# Fitting a nanobody to the helices of ribosomal protein bS20

The target, bacterial small ribosomal subunit protein bS20, offers a helical surface where hydrophobic side chains lie among amides, acids and lysines. A binder has to cover the greasy patches without burying polar groups unpaired. Here a series of nanobody variants is ranked, each against the best so far, called the baseline. Every structure and every effect on binding is computed, not measured.

Target sequence: MANIKSAKKRAEIAERNRQRNVAIKSSVKTAIRKVLETVKENNTEKLVAALNKAYSVIDKAVIKGVLHRNTGARKKSRLTRHVNKQEVPATE

Starting nanobody: QLQLVESGGGLVQAGGSLRLSCTASGSTYNSGWFRQGPGKEREFVAYIYSGVGRISYADSVKGRFTISRDNAKNTLYLQMNSLKSEDTAVYYCAATPSRFTPDLVWGKGTRVTVSS

Computed backbone of the complex, before any changes:
Amino acid sequence: MANIKSAKKRAEIAERNRQRNVAIKSSVKTAIRKVLETVKENNTEKLVAALNKAYSVIDKAVIKGVLHRNTGARKKSRLTRHVNKQEVPATE
Amino acid sequence: QLQLVESGGGLVQAGGSLRLSCTASGSTYNSGWFRQGPGKEREFVAYIYSGVGRISYADSVKGRFTISRDNAKNTLYLQMNSLKSEDTAVYYCAATPSRFTPDLVWGKGTRVTVSS
Repeated sequence: MANIKSAKKRAEIAERNRQRNVAIKSSVKTAIRKVLETVKENNTEKLVAALNKAYSVIDKAVIKGVLHRNTGARKKSRLTRHVNKQEVPATE
Repeated sequence: QLQLVESGGGLVQAGGSLRLSCTASGSTYNSGWFRQGPGKEREFVAYIYSGVGRISYADSVKGRFTISRDNAKNTLYLQMNSLKSEDTAVYYCAATPSRFTPDLVWGKGTRVTVSS
């Protein structure tokens, strides 16, 4: 009886943690996608805001143990390099 | 709450130089300069991404403007050289208070006028 209840509780906790982790990973992907979309809008203030948001979401994911710190650093660095290469095209 | 105070704006002849300062009341994480010209949207000028150790400049100011920071003084600088009339704007300091707080806190701005 006690072992069955303990196993059920651990299963419930594990499923809750999995769902939380999926949601956090989805938030990271969404924030990165928002930056990439914002690059195309040619609005530099919105782009900086989107980057700041992406950094915050990635750093939170690292603190919560969903991403390794090295993965978080690489995602931020790659995203920033991409944005710097996609500066506003010149118009005549 | 984090507060930012810009200084160093003024009237300068085209081709001249000016140095802006922004003193923060506390620690900042990402920080930079934006400007708003007459009748224009506010635009990015220069920004420090502290987490990745990168500095980014708008194409219109590359090679002429240099952003730097003195962490001991909580002060952000913008050295503006070879000024053009197109650089006339209100210049704003902006910063995030921490790596977990993405919203920029804004200063009140300092006016730069570049005369022909």

Numbering runs sequentially along each chain, without an antibody scheme. Residues belong to the binder unless marked as the target's.

## Trial 1: R54K, S56D, F100L, T101P

R54 lies against target T80 and R81, and S56 hydrogen-bonds to target N84. F100 covers target D59, K60 and I63, while T101 grazes target S56. Are these mutations bad news for binding?

Result: Yes, predicted binding falls sharply. No reliable pose emerges, so contacts cannot identify the cause.

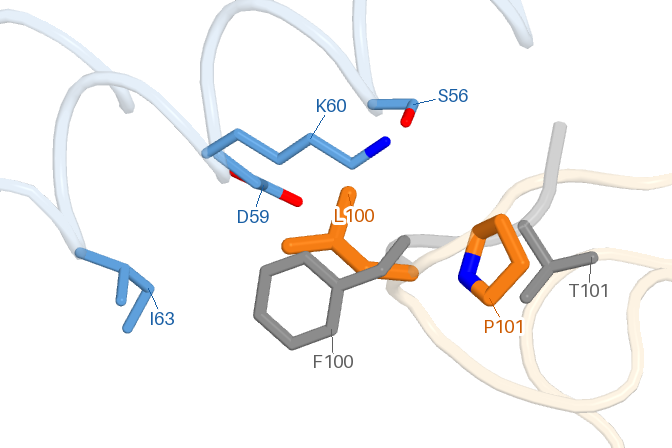
F100L and T101P on the baseline's pose near target S56, D59, K60 and I63, with old side chains gray, new ones orange and target residues blue. These views use one predicted model apiece and draw its polar contacts as dashes; some don't hold up in repeat predictions, and the text doesn't count them.

## Trial 2: R99K, L104Y

R99 rests on target D59, and L104 brushes target V48 and N52. Keep, cut or indifferent?

Result: Cut; modelled binding worsens, and the pose is uncertain. Lysine's shorter reach or tyrosine's bulk could be responsible.

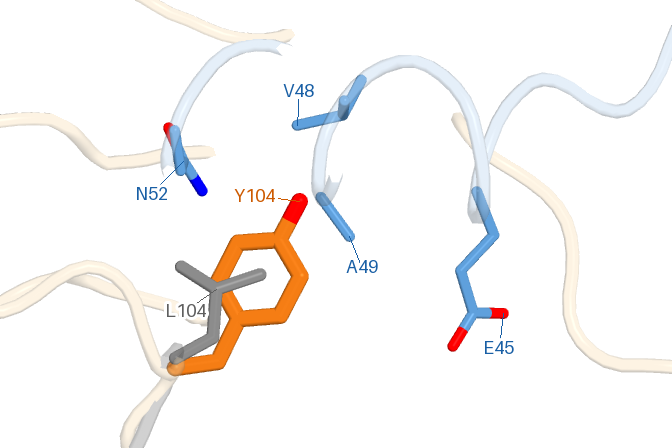
L104Y beside target E45, V48, A49 and N52.

## Trial 3: L104N

The same leucine, at the fringe of target V48 and N52, becomes a small amide. How does binding compare with the baseline?

Result: It is predicted to be better, and L104N carries forward. N104 still only skims those residues, but Y47 gains packing on target N52, while T96 and R99 ease away from the target. A polar group may suit this fringe, though its own contacts do not explain the gain.

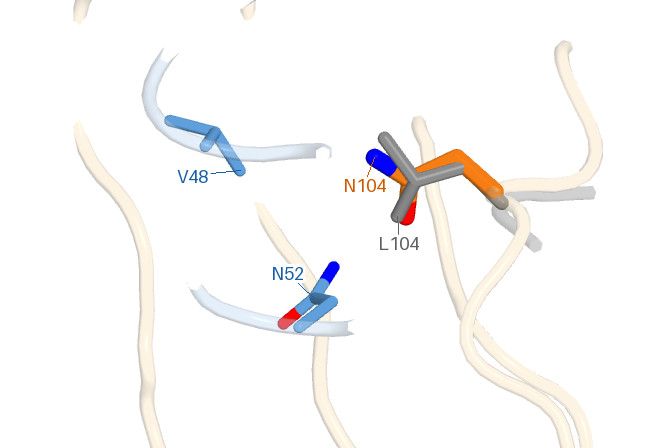
L104N beside target V48 and N52.

## Trial 4: Y47R, I55Y

Y47 sits against target V48 and N52, hydrogen-bonding to the latter. I55 hardly reaches target N84. Is binding tightened or loosened?

Result: Greatly loosened in the prediction, with no dependable pose. Arginine may be a poor substitute for a ring against valine, but I55Y could also contribute.

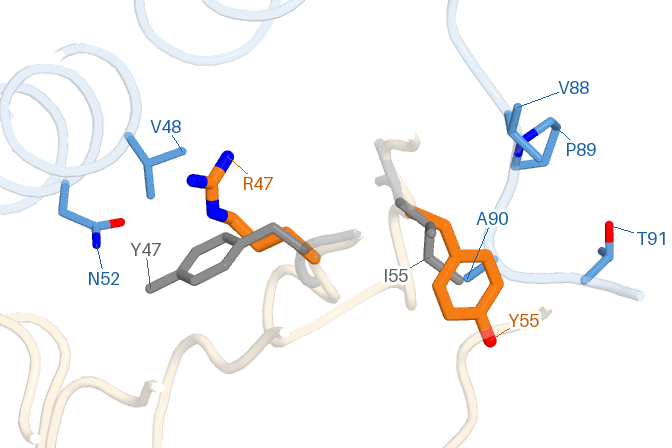
Y47R and I55Y on the baseline's pose near target V48, N52 and V88 to T91.

## Trial 5: S56F, R99H

S56 hydrogen-bonds to target N84, and R99 lightly touches target S56, D59 and I63. How does the variant's affinity compare?

Result: Its computed affinity falls far short, and its placement is unresolved. Phenylalanine lacks serine's hydroxyl and histidine is mostly uncharged; either might matter.

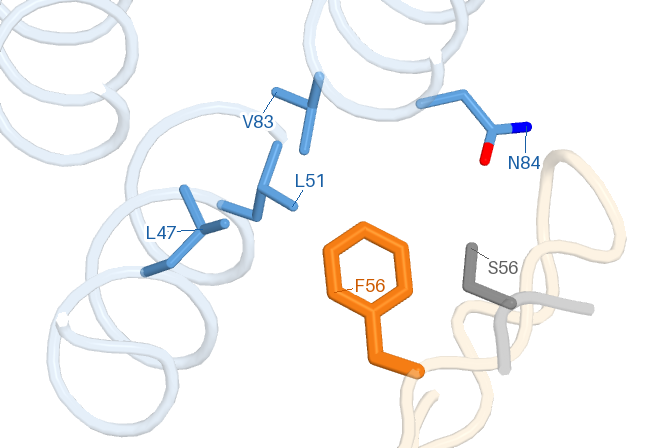
S56F beside target L47, L51, V83 and N84.

## Trial 6: Y49I, I55T, P97Y, R99A

Y49 presses on target L51 and Y55. I55 and R99 make glancing contacts, and P97 makes no steady one. Would binding suffer?

Result: Yes, predicted binding suffers heavily, and no clear pose forms. Losing the ring at 49 is one plausible cause.

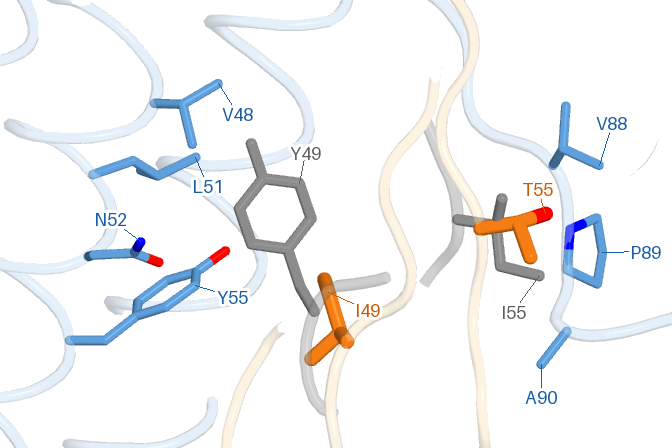
Y49I and I55T on the baseline's pose near target V48, L51, N52, Y55 and V88 to A90.

## Trial 7: Y49I, S56Y, R99K, T101S

Y49 covers target L51 and Y55, S56 bonds to target N84, and R99 and T101 both graze target S56. Is this combination bad news?

Result: Yes, modelled binding drops steeply. I49 and Y56 keep the old partners, but the pose shifts, suggesting that the same neighbors need not mean the same fit.

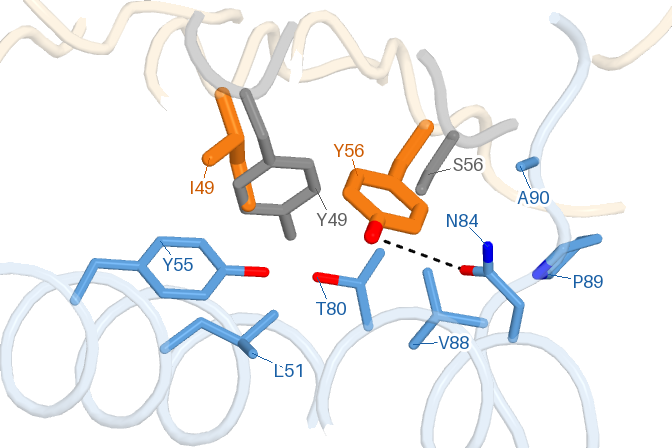
Y49I and S56Y beside target L51, Y55, T80 and N84.

## Trial 8: T96E

T96, which just reaches target N52, becomes longer and negatively charged. Keep, cut or indifferent?

Result: Cut; predicted binding is far worse, without a credible pose. Glutamate may crowd the interface or bury an unpaired charge, so a light contact need not mean spare room.

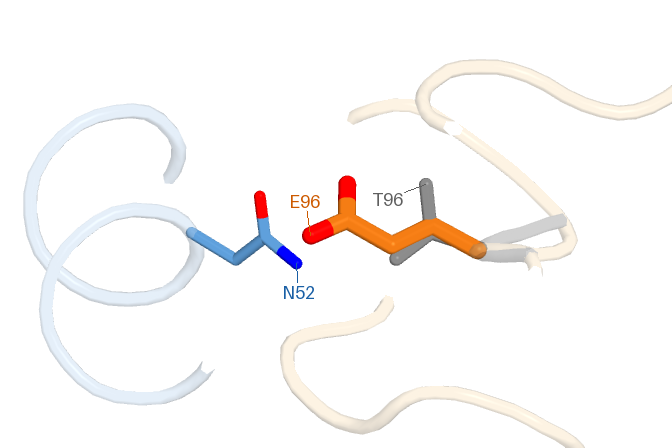
T96E on the baseline's pose near target N52.

## Trial 9: Y49V

Y49, lying against target L51 and Y55, shrinks to valine. How does binding compare with the baseline?

Result: It is computed to be much worse, with no settled pose. This lone mutation suggests that hydrophobicity is not enough: valine is probably too short to fill the ring's place.

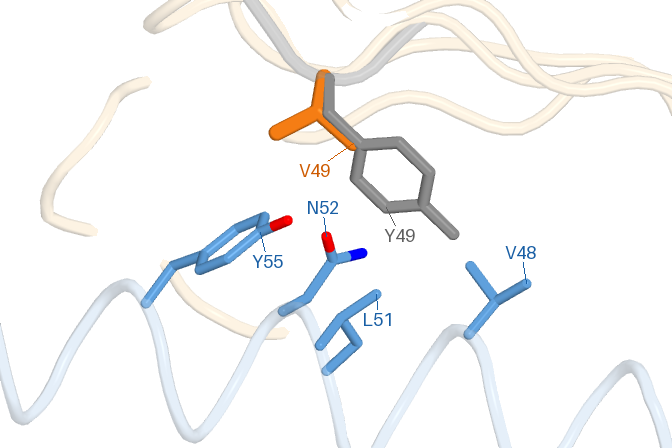
Y49V on the baseline's pose near target V48, L51, N52 and Y55.

## Trial 10: Y49L, R54S

Y49 spans target L51 and Y55. R54 hydrogen-bonds to target S77 and rests on target T80, near the like charge of target R81. Tightened or loosened?

Result: Loosened, by the look of the model. L49 meets target Y55 and T80 but loses target L51, and S54 only brushes target T80. T96 and R99 regain their packing, apparently without making up the difference.

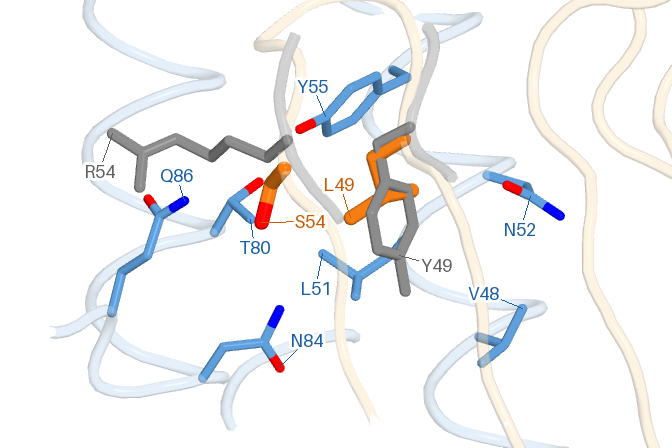
Y49L and R54S beside target L51, Y55, T80 and N84.

## Trial 11: N30S, S56R, F100S, P102L

N30 and S56 hydrogen-bond to target N52 and N84, respectively. F100 covers target D59, K60 and I63, and P102 fits against target N52, K53 and S56. How does affinity compare?

Result: It is predicted to fall far below the baseline's, with no trustworthy pose. Removing the ring at 100 may be costly, but three other contacting residues change too.

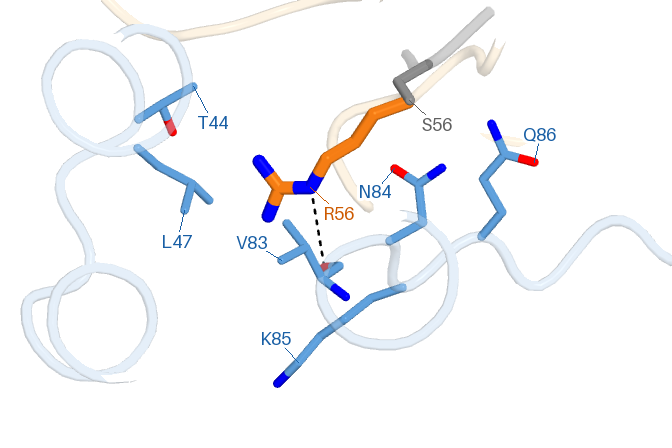
S56R beside target T44, L47 and V83 to Q86.

## Trial 12: R54N, F100W

R54 contacts target S77 and T80, close to target R81. F100 covers target D59, K60 and I63 and has a backbone hydrogen bond with target S56. Would binding suffer?

Result: No, predicted binding improves, and both mutations carry forward. N54 hydrogen-bonds to target Y55, and W100 keeps the packing without the backbone bond. Y29 and the I55 backbone gain hydrogen bonds to target D59 and N84, respectively. Reduced charge repulsion or the larger ring may help.

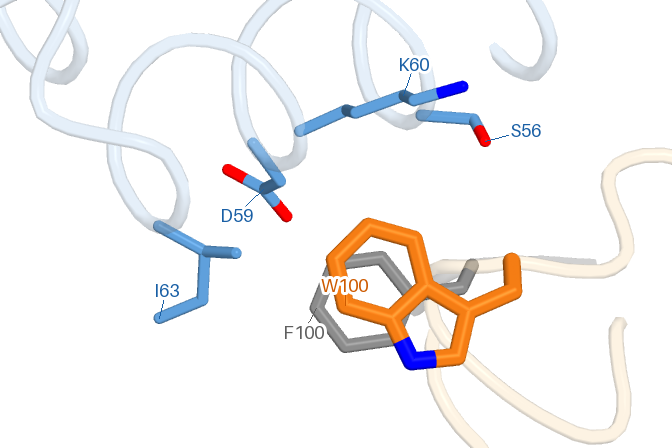
F100W beside target S56, D59, K60 and I63.

## Trial 13: W100Y, N104K

W100 lies across target D59, K60 and I63, while N104 skims target V48 and N52. Is this pair bad news?

Result: Yes, computed binding weakens greatly, leaving the pose undefined. Since tyrosine remains aromatic, the long, charged lysine is a suspect, though an unproven one.

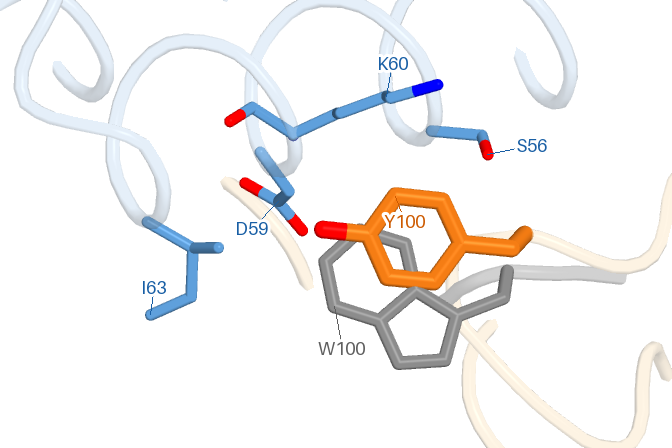
W100Y on the baseline's pose near target S56, D59, K60 and I63.

## Trial 14: Y49F, S50Y, P102M, N104W

Y49 and S50 both contact target Y55, P102 sits on target N52 and K53, and N104 is peripheral. Keep, cut or indifferent?

Result: Cut; expected binding is much poorer, with no reliable placement. Three enlarged side chains may overcrowd the interface.

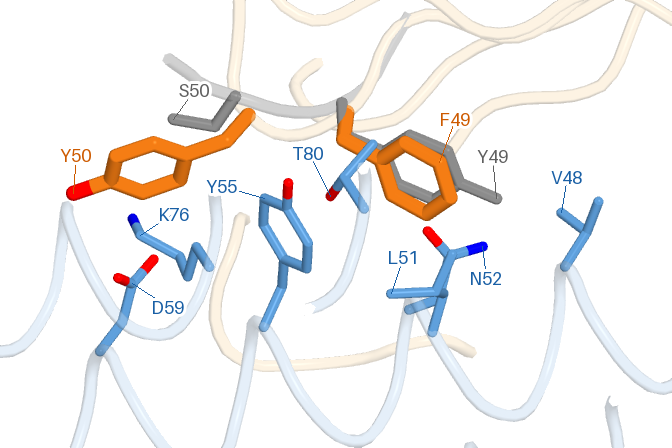
Y49F and S50Y on the baseline's pose near target L51, Y55, D59 and K76.

## Trial 15: S50E, G51H, N54K, W100F

S50 touches target Y55 and N54 hydrogen-bonds to it, while G51 has no steady partner. W100 covers target D59, K60 and I63. How does binding compare with the baseline?

Result: It is modelled as better, and all four carry forward. H51 settles against target Y55 and makes a backbone hydrogen bond with target K76. K54 rests on target T80, F100 keeps tryptophan's partners, and E50 disengages. Y49 gains target V48, while hydrogen bonds to target D59 and N84 disappear. The new packing may outweigh them, but no mutation is isolated.

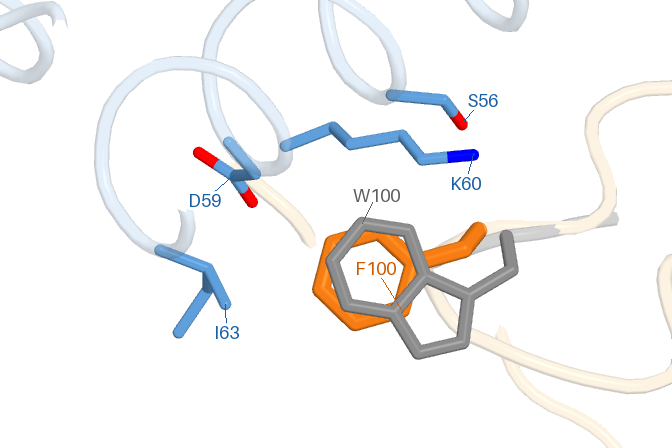
W100F beside target S56, D59, K60 and I63.

## Trial 16: H51Y, V52Q, P102N, N104H

H51 and V52 engage target Y55 and K76. P102 fits against target N52, K53 and S56, and N104 grazes target V48 and N52. Tightened or loosened?

Result: Much loosened in the prediction. The pose shifts: Y51 meets target K85, N102 moves to target Y55, and Q52 has no steady contact. F34 loses its packing and R42 its salt bridge to target E45, so the disruption appears to spread.

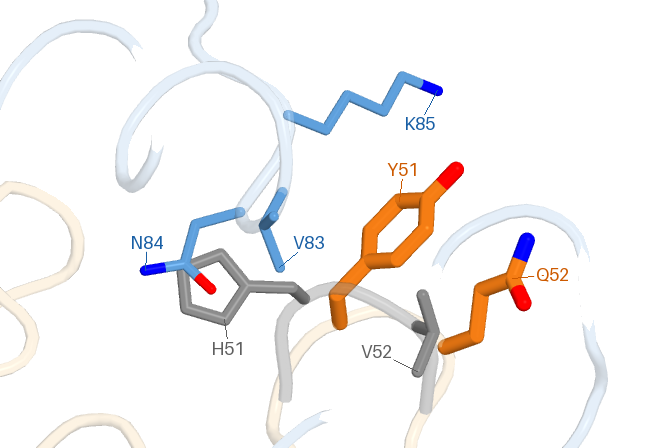
H51Y and V52Q near target V83, N84 and K85, with the old binder laid onto the new pose.

## Trial 17: Y47F, T96Y, T101A, P102K

Y47 and the P102 backbone hydrogen-bond to target N52. T96 brushes that residue, and T101 brushes target S56. How does affinity compare?

Result: Predicted affinity trails far behind, and the pose is indeterminate. Removing a hydroxyl and adding bulk around target N52 may spoil the fit.

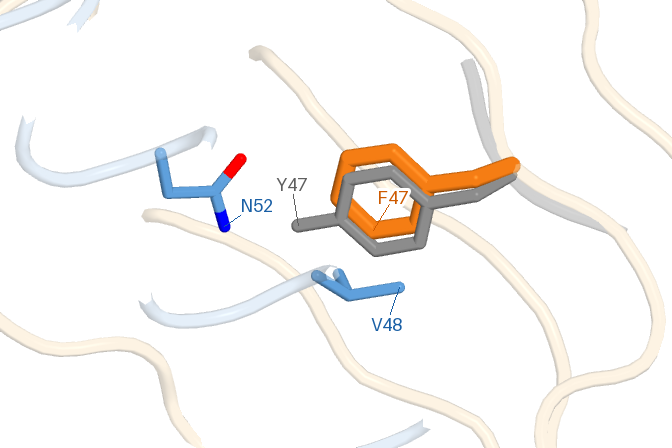
Y47F on the baseline's pose near target V48 and N52.

## Trial 18: N30Q

N30 hydrogen-bonds to target N52. Glutamine offers the same amide, one carbon farther out. Would binding suffer?

Result: Yes, computed binding suffers severely, with no convincing pose. Hydrogen bonds depend on distance and angle, so the extra length probably misplaces the amide.

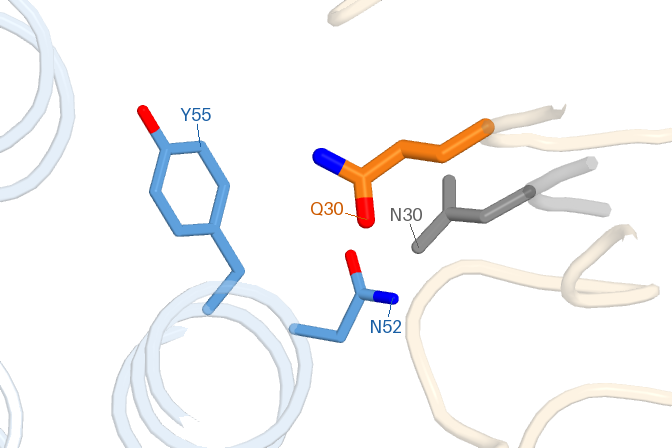
N30Q beside target N52 and Y55.

## Trial 19: Y49F, H51G, K54R, S56Y

Y49 covers target V48, L51 and Y55, H51 engages target Y55 and K76, and K54 meets target T80. S56 has no steady partner. Are these mutations bad news?

Result: Yes, predicted binding declines. F49 and R54 preserve the packing and Y56 hydrogen-bonds to target N84, but G51 only grazes target K76. Losing histidine's contacts is a plausible reason.

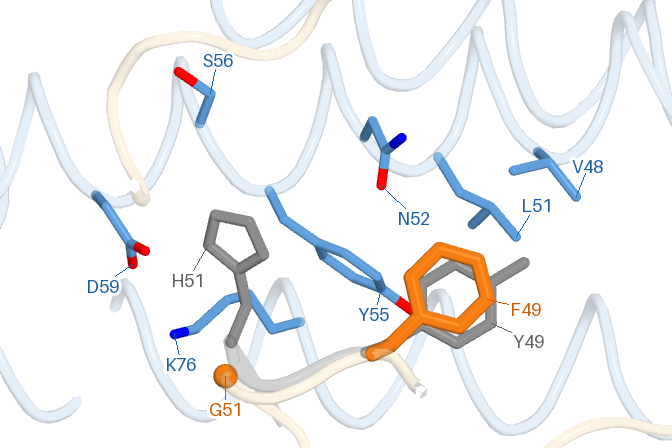
Y49F and H51G beside target V48, L51, Y55 and K76.

## The design with S50E, G51H, R54K and L104N

The trial 15 variant ranks best overall, with a confidently modelled interface and far better predicted binding than the start. Position 100 is phenylalanine again.

Final sequence: QLQLVESGGGLVQAGGSLRLSCTASGSTYNSGWFRQGPGKEREFVAYIYEHVGKISYADSVKGRFTISRDNAKNTLYLQMNSLKSEDTAVYYCAATPSRFTPDNVWGKGTRVTVSS

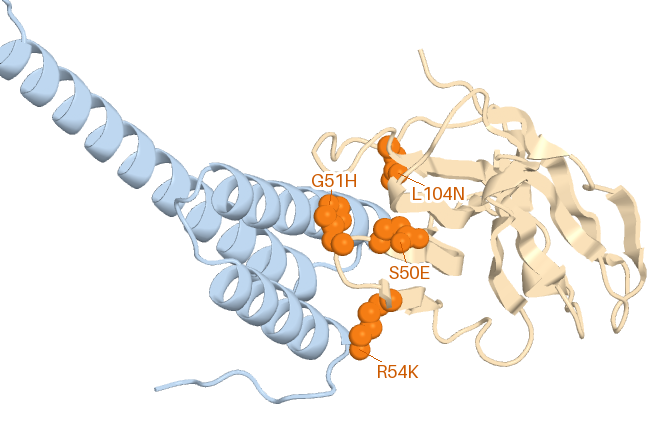
The final complex, with the target pale blue, the binder pale orange and side chains that differ from the start as orange spheres.

## What this target wants

The predictions favor a precise fit around target N52: a short amide at 30, with Y47 and P102 adding packing and hydrogen bonds. They favor a large ring, Y49, over target V48, L51 and Y55, with H51 and V52 against target Y55 and K76. Phenylalanine or tryptophan at 100 covers target D59, K60 and I63.

In the best model, F34, F44 and W106 together cover target T44, E45 and V48, while R42 and R99 form salt bridges with target E45 and D59, respectively. At the fringe, asparagine is favored over leucine at 104.

Single mutations argue against lengthening N30, shrinking Y49 to valine or placing glutamate at 96. Every variant replacing Y47 or P102 also has much weaker predicted binding, but other mutations accompany those, so that warning is less certain.